# Designing an antibody against a PemK/MazF family toxin

The target is a type II toxin-antitoxin system PemK/MazF family toxin from Leuconostoc: MLSIKQGSIAFIDAEPHAGKEYGGHDTTTGNIRRPVIVISGNDFNRVSGSFVMVFPITSQDKSRNPLAFPVLTNVQEGGIKGYIMATQILGYDFEARHGEVVGELDPGTTRKLAKIAQAMFK

The starting antibody Fv (numbered sequentially per chain, H: for heavy and L: for light; target residues have no prefix): VH: EVQLVQSGAEVKKPGESLKISCKGSGYNFTSSYLGWVRQMPGKGLEWMGDIRIKRSKTYYSEKFKVQVTISADKSISTAYLQWSSLKASDTAMYYCARKGRYEFRALVYWGQGTLVTVSS VL: DIVMTQTPLSLSVTPGQPASISCRSSQSLVSDDGDDGLHWYLQKPGQSPQLLIYEVSNRFEGVPDRFSGSGSGTDFTLKISRVEAEDVGVYYCMQQLKSPETFGQGTKVEIK

Predicted starting complex, target first:
Amino acid sequence: MLSIKQGSIAFIDAEPHAGKEYGGHDTTTGNIRRPVIVISGNDFNRVSGSFVMVFPITSQDKSRNPLAFPVLTNVQEGGIKGYIMATQILGYDFEARHGEVVGELDPGTTRKLAKIAQAMFK
Amino acid sequence: EVQLVQSGAEVKKPGESLKISCKGSGYNFTSSYLGWVRQMPGKGLEWMGDIRIKRSKTYYSEKFKVQVTISADKSISTAYLQWSSLKASDTAMYYCARKGRYEFRALVYWGQGTLVTVSS
Amino acid sequence: DIVMTQTPLSLSVTPGQPASISCRSSQSLVSDDGDDGLHWYLQKPGQSPQLLIYEVSNRFEGVPDRFSGSGSGTDFTLKISRVEAEDVGVYYCMQQLKSPETFGQGTKVEIK
Repeated sequence: MLSIKQGSIAFIDAEPHAGKEYGGHDTTTGNIRRPVIVISGNDFNRVSGSFVMVFPITSQDKSRNPLAFPVLTNVQEGGIKGYIMATQILGYDFEARHGEVVGELDPGTTRKLAKIAQAMFK
Repeated sequence: EVQLVQSGAEVKKPGESLKISCKGSGYNFTSSYLGWVRQMPGKGLEWMGDIRIKRSKTYYSEKFKVQVTISADKSISTAYLQWSSLKASDTAMYYCARKGRYEFRALVYWGQGTLVTVSS
Repeated sequence: DIVMTQTPLSLSVTPGQPASISCRSSQSLVSDDGDDGLHWYLQKPGQSPQLLIYEVSNRFEGVPDRFSGSGSGTDFTLKISRVEAEDVGVYYCMQQLKSPETFGQGTKVEIK
């Protein structure tokens, strides 16, 4: 069992969502799972219970967006190819969203993304 | 090694019930989605529906929603496709397939198919 | 329903020559949240379908690199750079952006 930590790669149920929030695609087909990067710190994750703050991952080409960071990783039962979207930080109840940790981002990228998240609140 | 083994071919009459099975192995059956696909004789592929096994939640194509029931038994890693009253038009090959875990869930591994023949 | 239209419906290819299959969707497969739900399958004679390409351009494990996928929006292409005898069968594109998930009609590939 992989534990939740800053830099964890996870899948969550991303529905319901609103507007331009990154969600799933179609609730009628059950296409509601989205990969995310846990960016909230380890102490916050521990104290909050099941709440995490995340950046979503999209498979769409976002190479022209300076806040989109390419990811290609070999996670459990398949790889993830896409972009980590540091344009939105989302708060989720990990347990209620049926979260599953499937991997971990390298520490360097994790620190970079954490700094971007911090900058959102300056 | 991921395997999906389906139950054997069926010859039925109109009005009879039928439940065919798909047993998965070599992967985490419970945390996956499983889909059912119909192929009528000489025709292409049609998606019938999926089940999210961990939550026992089913998602149907509207075309098939009232015609079939999709279910699973997690304890024996087996999914089912079931008719309460078969019609001759149900004659087809039926495939189960494991869906991937990502949000665009391709049908990654397929069963060998179950041929269902419904005739008077 | 999103209609997936494949062209050609039948293709006869000399071994070693390239082949190209087009798949056009009746509406854009680019979701509001940016993911493309377009996959390619091969059904060899007498066999179950098998996944070739997922999410437009990603080869599934074990698929030879002579297969490639491309496209976006409504227009998608599967290419086989050098067709081999084992590539014979019916190729299907599939969308899973919207319910019901739908396949193209299929493209039968034969060796001359």

Every structure and binding outcome here comes from computation, and none has been measured.

## Variant 1

Q: What does H:R55L/L:S99N do to the starting design?

A: Predicted affinity rises, making this the current lead. H:Leu55 stays against His98 without the arginine's hydrogen bond. L:Asn99 keeps the backbone bond to Asp26, adds one to Thr28's backbone and rests on Thr28 and Thr29. Its longer polar side chain may suit this stretch, though either mutation could be responsible.

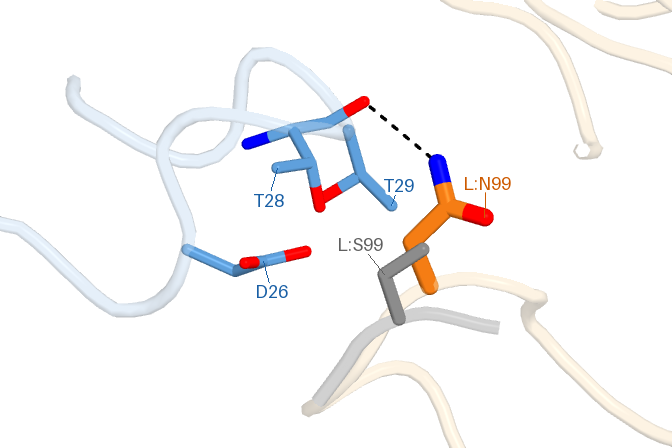
L:S99N beside Asp26, Thr28 and Thr29, with the old side chain gray, the new orange and target residues blue. In every panel, a dashed line is a polar contact in that particular model; the text counts only contacts that most of the models share.

## Variant 2

Q: How does H:S31L/L:N99R compare with the current lead?

A: It scores far below and is dropped. H:Leu31 leans on Glu100, which serine only grazes, placing hydrocarbon beside a charge. L:Arg99 bonds to Thr29's backbone but abandons Asp26 and Thr28, while H:Tyr33 loses Gly30. Arginine may be too long here.

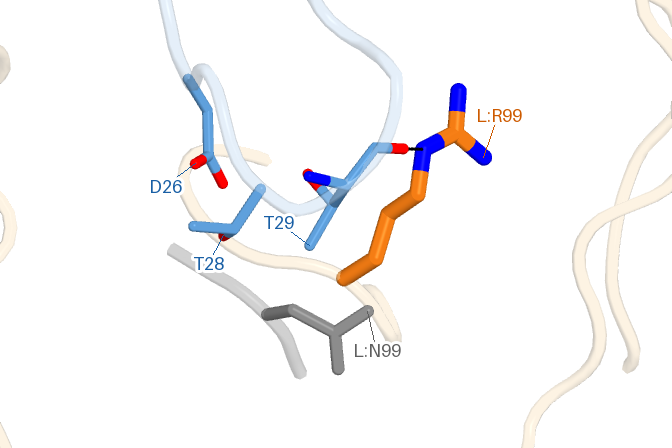
L:N99R near Asp26, Thr28 and Thr29.

## Variant 3

Q: What follows from replacing two arginines, H:R52K/H:R101S?

A: Predicted affinity falls sharply, so both arginines stay. H:Arg52 forms a salt bridge with Asp13, and H:Arg101 forms one with Glu100 while touching Phe11. Serine cannot supply that charge, but the variant cannot be placed reliably on the target, so its contacts are unknown.

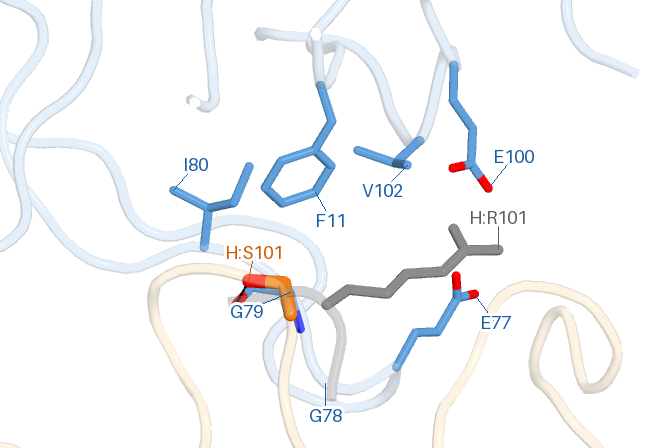
H:R101S among Phe11, Glu77, Glu100 and neighbors.

## Variant 4

Q: What about the more positively charged L:D33G/L:S57R?

A: Predicted affinity is about unchanged, and the current lead stands. L:Gly33 gives up the aspartate's Arg34 salt bridge and Thr58 hydrogen bond, and L:Arg57, like serine, finds no lasting partner. New bonds elsewhere, including L:Gly34's backbone to Gln60, may compensate.

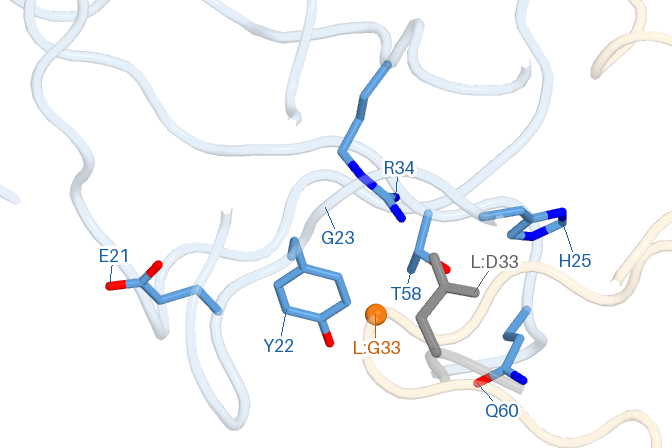
L:D33G near Tyr22, Arg34 and Thr58.

## Variant 5

Q: How do two histidines, H:Y59H/H:F104H, fare?

A: They are expected to reduce affinity and are not kept. H:His59 covers Thr28, Thr29 and Gly30 as tyrosine does, and H:His104 skims Ser59 where phenylalanine has no stable contact. L:Asp33 loses Tyr22 and Thr58, but the mutated residues' own contacts explain little.

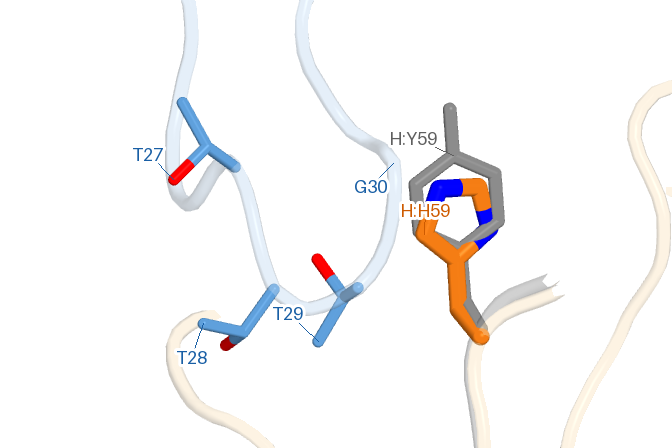
H:Y59H alongside Thr27 through Gly30.

## Variant 6

Q: And two serines, H:L55S/L:D32S?

A: The variant is predicted to bind more weakly and is set aside. H:Ser55 loses leucine's contact with His98, while L:Ser32, replacing an unengaged aspartate, merely brushes Gly24. Serine is probably too short for His98, which both arginine and leucine reach.

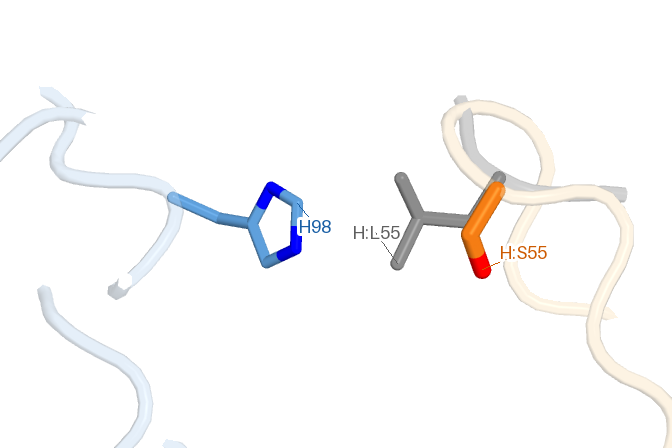
H:L55S with His98.

## Variant 7

Q: What happens with H:I53P/H:Y102R?

A: Predicted affinity increases, and both mutations join the current lead. H:Arg102 lies against Gly79 and Ile80, whereas tyrosine meets Val75. The antibody repositions, gaining hydrogen bonds from H:Ser31 to Glu77 and H:Lys99 to Asn31, plus contact between H:Tyr33 and Arg33. Neither H:Ile53 nor H:Pro53 engages the target, so any contribution from proline presumably comes through loop shape.

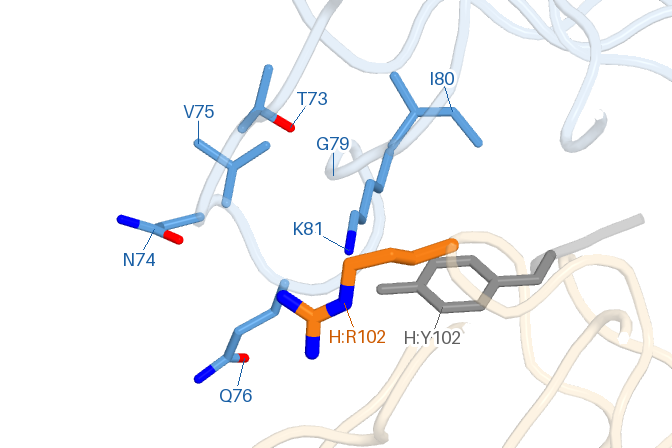
H:Y102R near Val75, Gly79 and Ile80.

## Variant 8

Q: Where does H:R52W/L:G34T land?

A: It scores far below the current lead and is discarded. H:Trp52 touches His98 but forfeits the Asp13 salt bridge, which seems worth having despite the like charge of nearby Arg33. L:Thr34 keeps glycine's backbone bond to Gln60 and loses the one to Thr58. Several heavy-chain links to Glu77 also disappear.

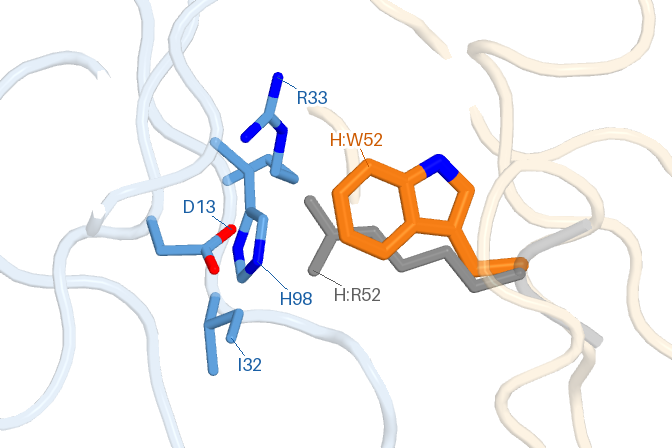
H:R52W among Asp13, Arg33 and His98.

## Variant 9

Q: What is the effect of H:Y59F/L:N58R?

A: Predicted affinity decreases, and neither mutation is retained. H:Phe59 preserves the ring's contacts with Thr28 through Gly30. L:Arg58 bonds to Ser59's backbone but replaces asparagine's hydrogen bond to Lys81 with a close approach of two positive charges. Repulsion is plausible, although the missing tyrosine hydroxyl may also matter.

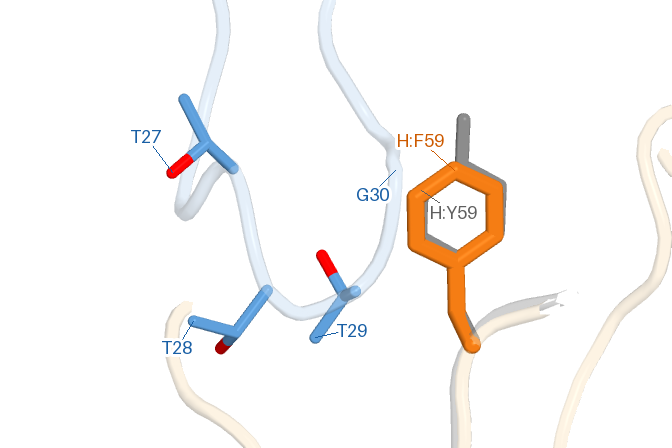
H:Y59F beside Thr27 through Gly30.

## Variant 10

Q: How does the design respond to H:R101M/H:F104S in the third heavy-chain loop?

A: Its predicted affinity falls, leaving the current lead in place. Methionine is long but uncharged, so H:Arg101's salt bridges to Glu77 and Glu100 vanish. H:Phe104 now sits against Pro35, Thr58 and Ser59, a surface that the small serine vacates. The antibody shifts, and either loss could contribute.

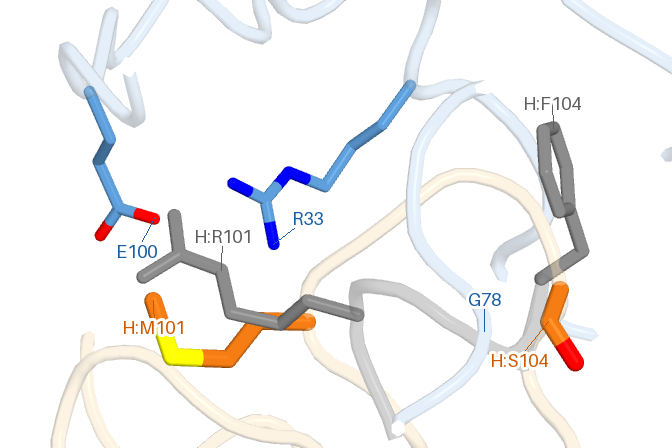
H:R101M/H:F104S near Arg33, Gly78 and Glu100, with the old binder overlaid on the new pose.

## Variant 11

Q: What comes of H:N28S/L:Q96G?

A: This pair is expected to reduce affinity and is dropped. H:Asn28 bonds to Glu77, and L:Gln96 to His25 and Asn31, all through the antibody's backbone. Those bonds disappear as the binder moves. Side chains may therefore matter by positioning the main chain, which glycine tends to loosen.

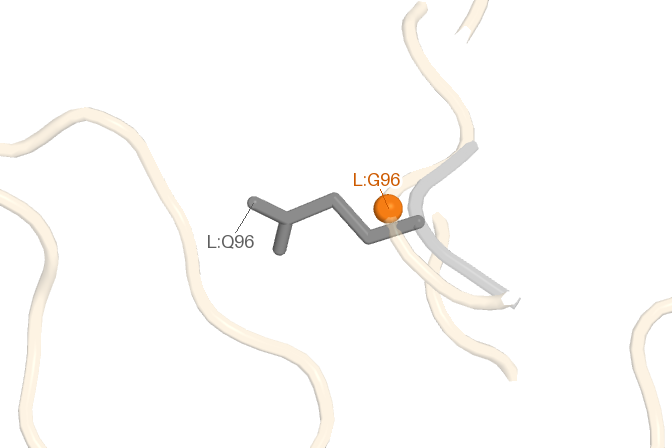
L:Q96G with the old binder overlaid on the new pose and no target residue near enough to draw.

## Variant 12

Q: How does H:R102H/L:D33K turn out?

A: It scores below the current lead, which stays. H:His102 trades Gly79 and Ile80 for Phe11 and Val102. L:Lys33 exchanges the aspartate's Gly23 and Arg34 contacts for others, including bonds to Asn31, Arg33 and Ser59. The pose changes and links to Glu77 break, so new local bonds may come at a cost elsewhere.

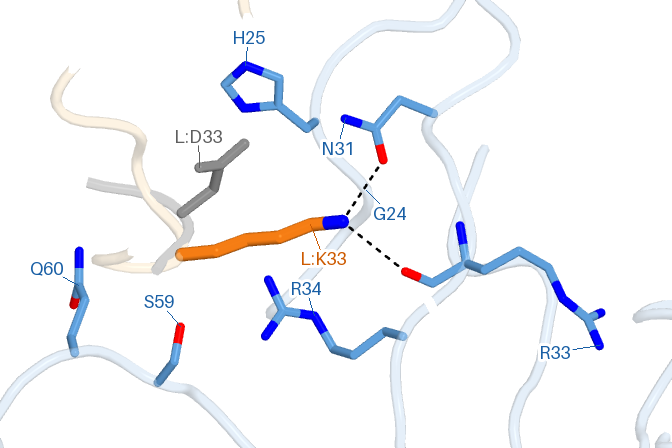
L:D33K near His25, Asn31, Arg33 and Ser59, with the old binder overlaid on the new pose.

## Variant 13

Q: What does L:G34N/L:N99S bring?

A: Predicted affinity decreases steeply, and the pair is rejected. L:Asn34 touches His25 but loses glycine's backbone bonds to Thr58 and Gln60. As with threonine, a side chain may disturb a conformation that glycine adopts easily. L:Ser99 holds Asp26 but releases Thr28 and Thr29.

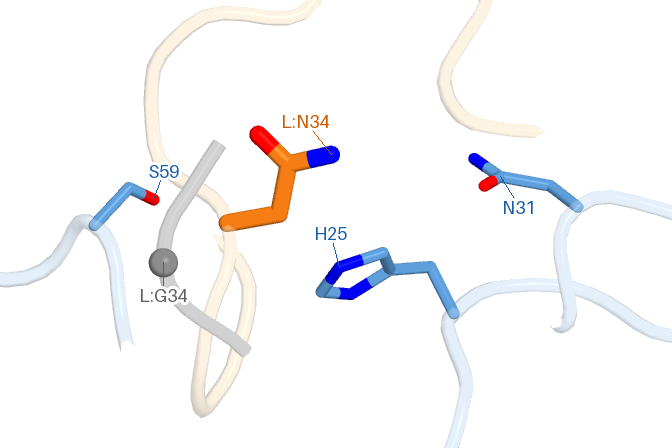
L:G34N near His25, Asn31 and Ser59, with the old binder overlaid on the new pose.

## Variant 14

Q: What about two branched side chains, H:Y59V/L:D35T?

A: This variant is predicted to bind much more weakly and goes no further. H:Val59 reaches only Thr29, where tyrosine spans Thr28 through Gly30. L:Asp35 pairs with Arg34 and bonds to His25 and Ser59, whereas neutral threonine only grazes Ser59 and Gln60 in a shifted pose. Both the broad ring and the charge plausibly count.

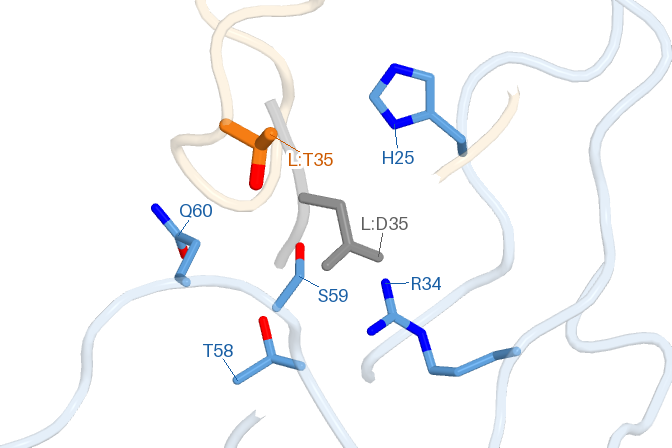
L:D35T among His25, Arg34, Ser59 and Gln60.

## Variant 15

Q: How does exchanging two aspartates, L:D33Y/L:D36Q, play out?

A: Predicted affinity falls, so the aspartates remain. L:Tyr33 spreads over His17, Tyr22 and Gly23 but loses the backbone bond to Arg34. L:Gln36 loses the hydrogen bond to Gln60. The added aromatic contact apparently fails to offset these polar losses.

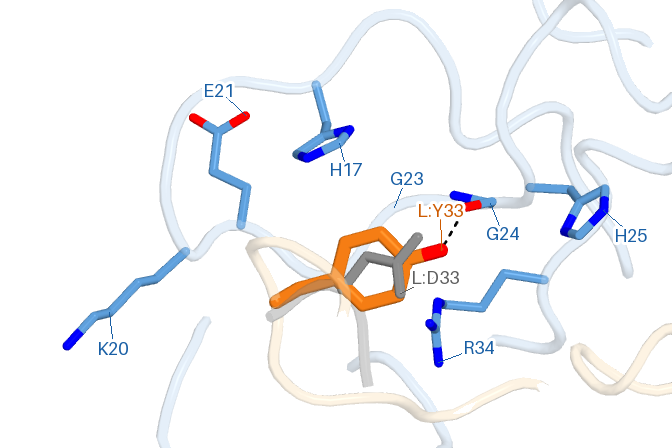
L:D33Y near His17, Gly23 and Arg34.

## Variant 16

Q: What do two asparagines, H:R102N/H:R105N, do?

A: They are expected to enhance affinity, and the variant becomes the current lead. H:Asn102 keeps Gly79 and Ile80 while its amide bonds to the backbone of Gln76 and Glu77. H:Asn105 stays against Asn31, giving up a bond to Arg33's backbone but removing a positive charge beside Arg34. Added hydrogen bonds and relieved repulsion may both help.

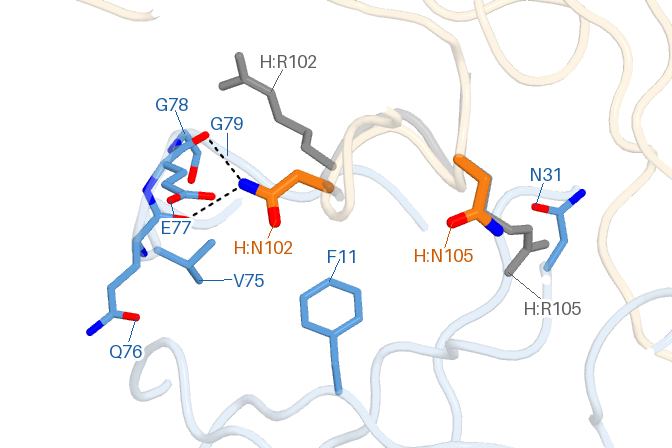
H:R102N/H:R105N near Asn31, Gln76, Glu77 and Gly79.

## The resulting design

Variant 16 is the best overall. It carries H:I53P/H:R55L/H:Y102N/H:R105N/L:S99N and is predicted to bind far more tightly than the start, with a confidently modelled interface.

Its sequence: VH: EVQLVQSGAEVKKPGESLKISCKGSGYNFTSSYLGWVRQMPGKGLEWMGDIRPKLSKTYYSEKFKVQVTISADKSISTAYLQWSSLKASDTAMYYCARKGRNEFNALVYWGQGTLVTVSS VL: DIVMTQTPLSLSVTPGQPASISCRSSQSLVSDDGDDGLHWYLQKPGQSPQLLIYEVSNRFEGVPDRFSGSGSGTDFTLKISRVEAEDVGVYYCMQQLKNPETFGQGTKVEIK

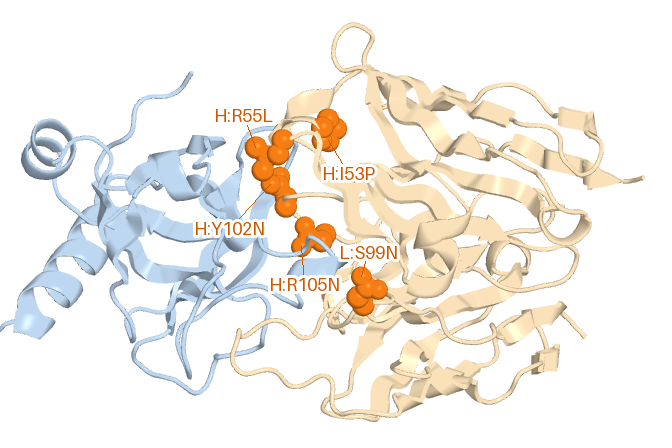
The final complex, with the target pale blue, the binder pale orange and side chains that differ from the start as orange spheres.

## What this target wants

Mutations come in pairs throughout, so preferences at single positions are inferences. The predictions favor charges matched locally: H:Arg52 at Asp13, H:Arg101 at Glu100 and L:Asp35 at Arg34. They favor neutral amides where target backbone is available, with L:Asn99 at Thr28 and H:Asn102 at Gln76 and Glu77, and also at H:Asn105, where arginine sits close to Arg34.

For surface contact, they favor H:Tyr59 across Thr28 through Gly30, H:Phe104 against Pro35, Thr58 and Ser59, and H:Leu55 reaching His98. L:Gly34 and L:Gln96 appear worth preserving for their backbone hydrogen bonds.

The predictions disfavor shrinking those contact residues, giving L:Gly34 a side chain, neutralizing the partners of Asp13 and Glu100 or the charge of L:Asp35, and placing positive charge beside Lys81 or Arg34.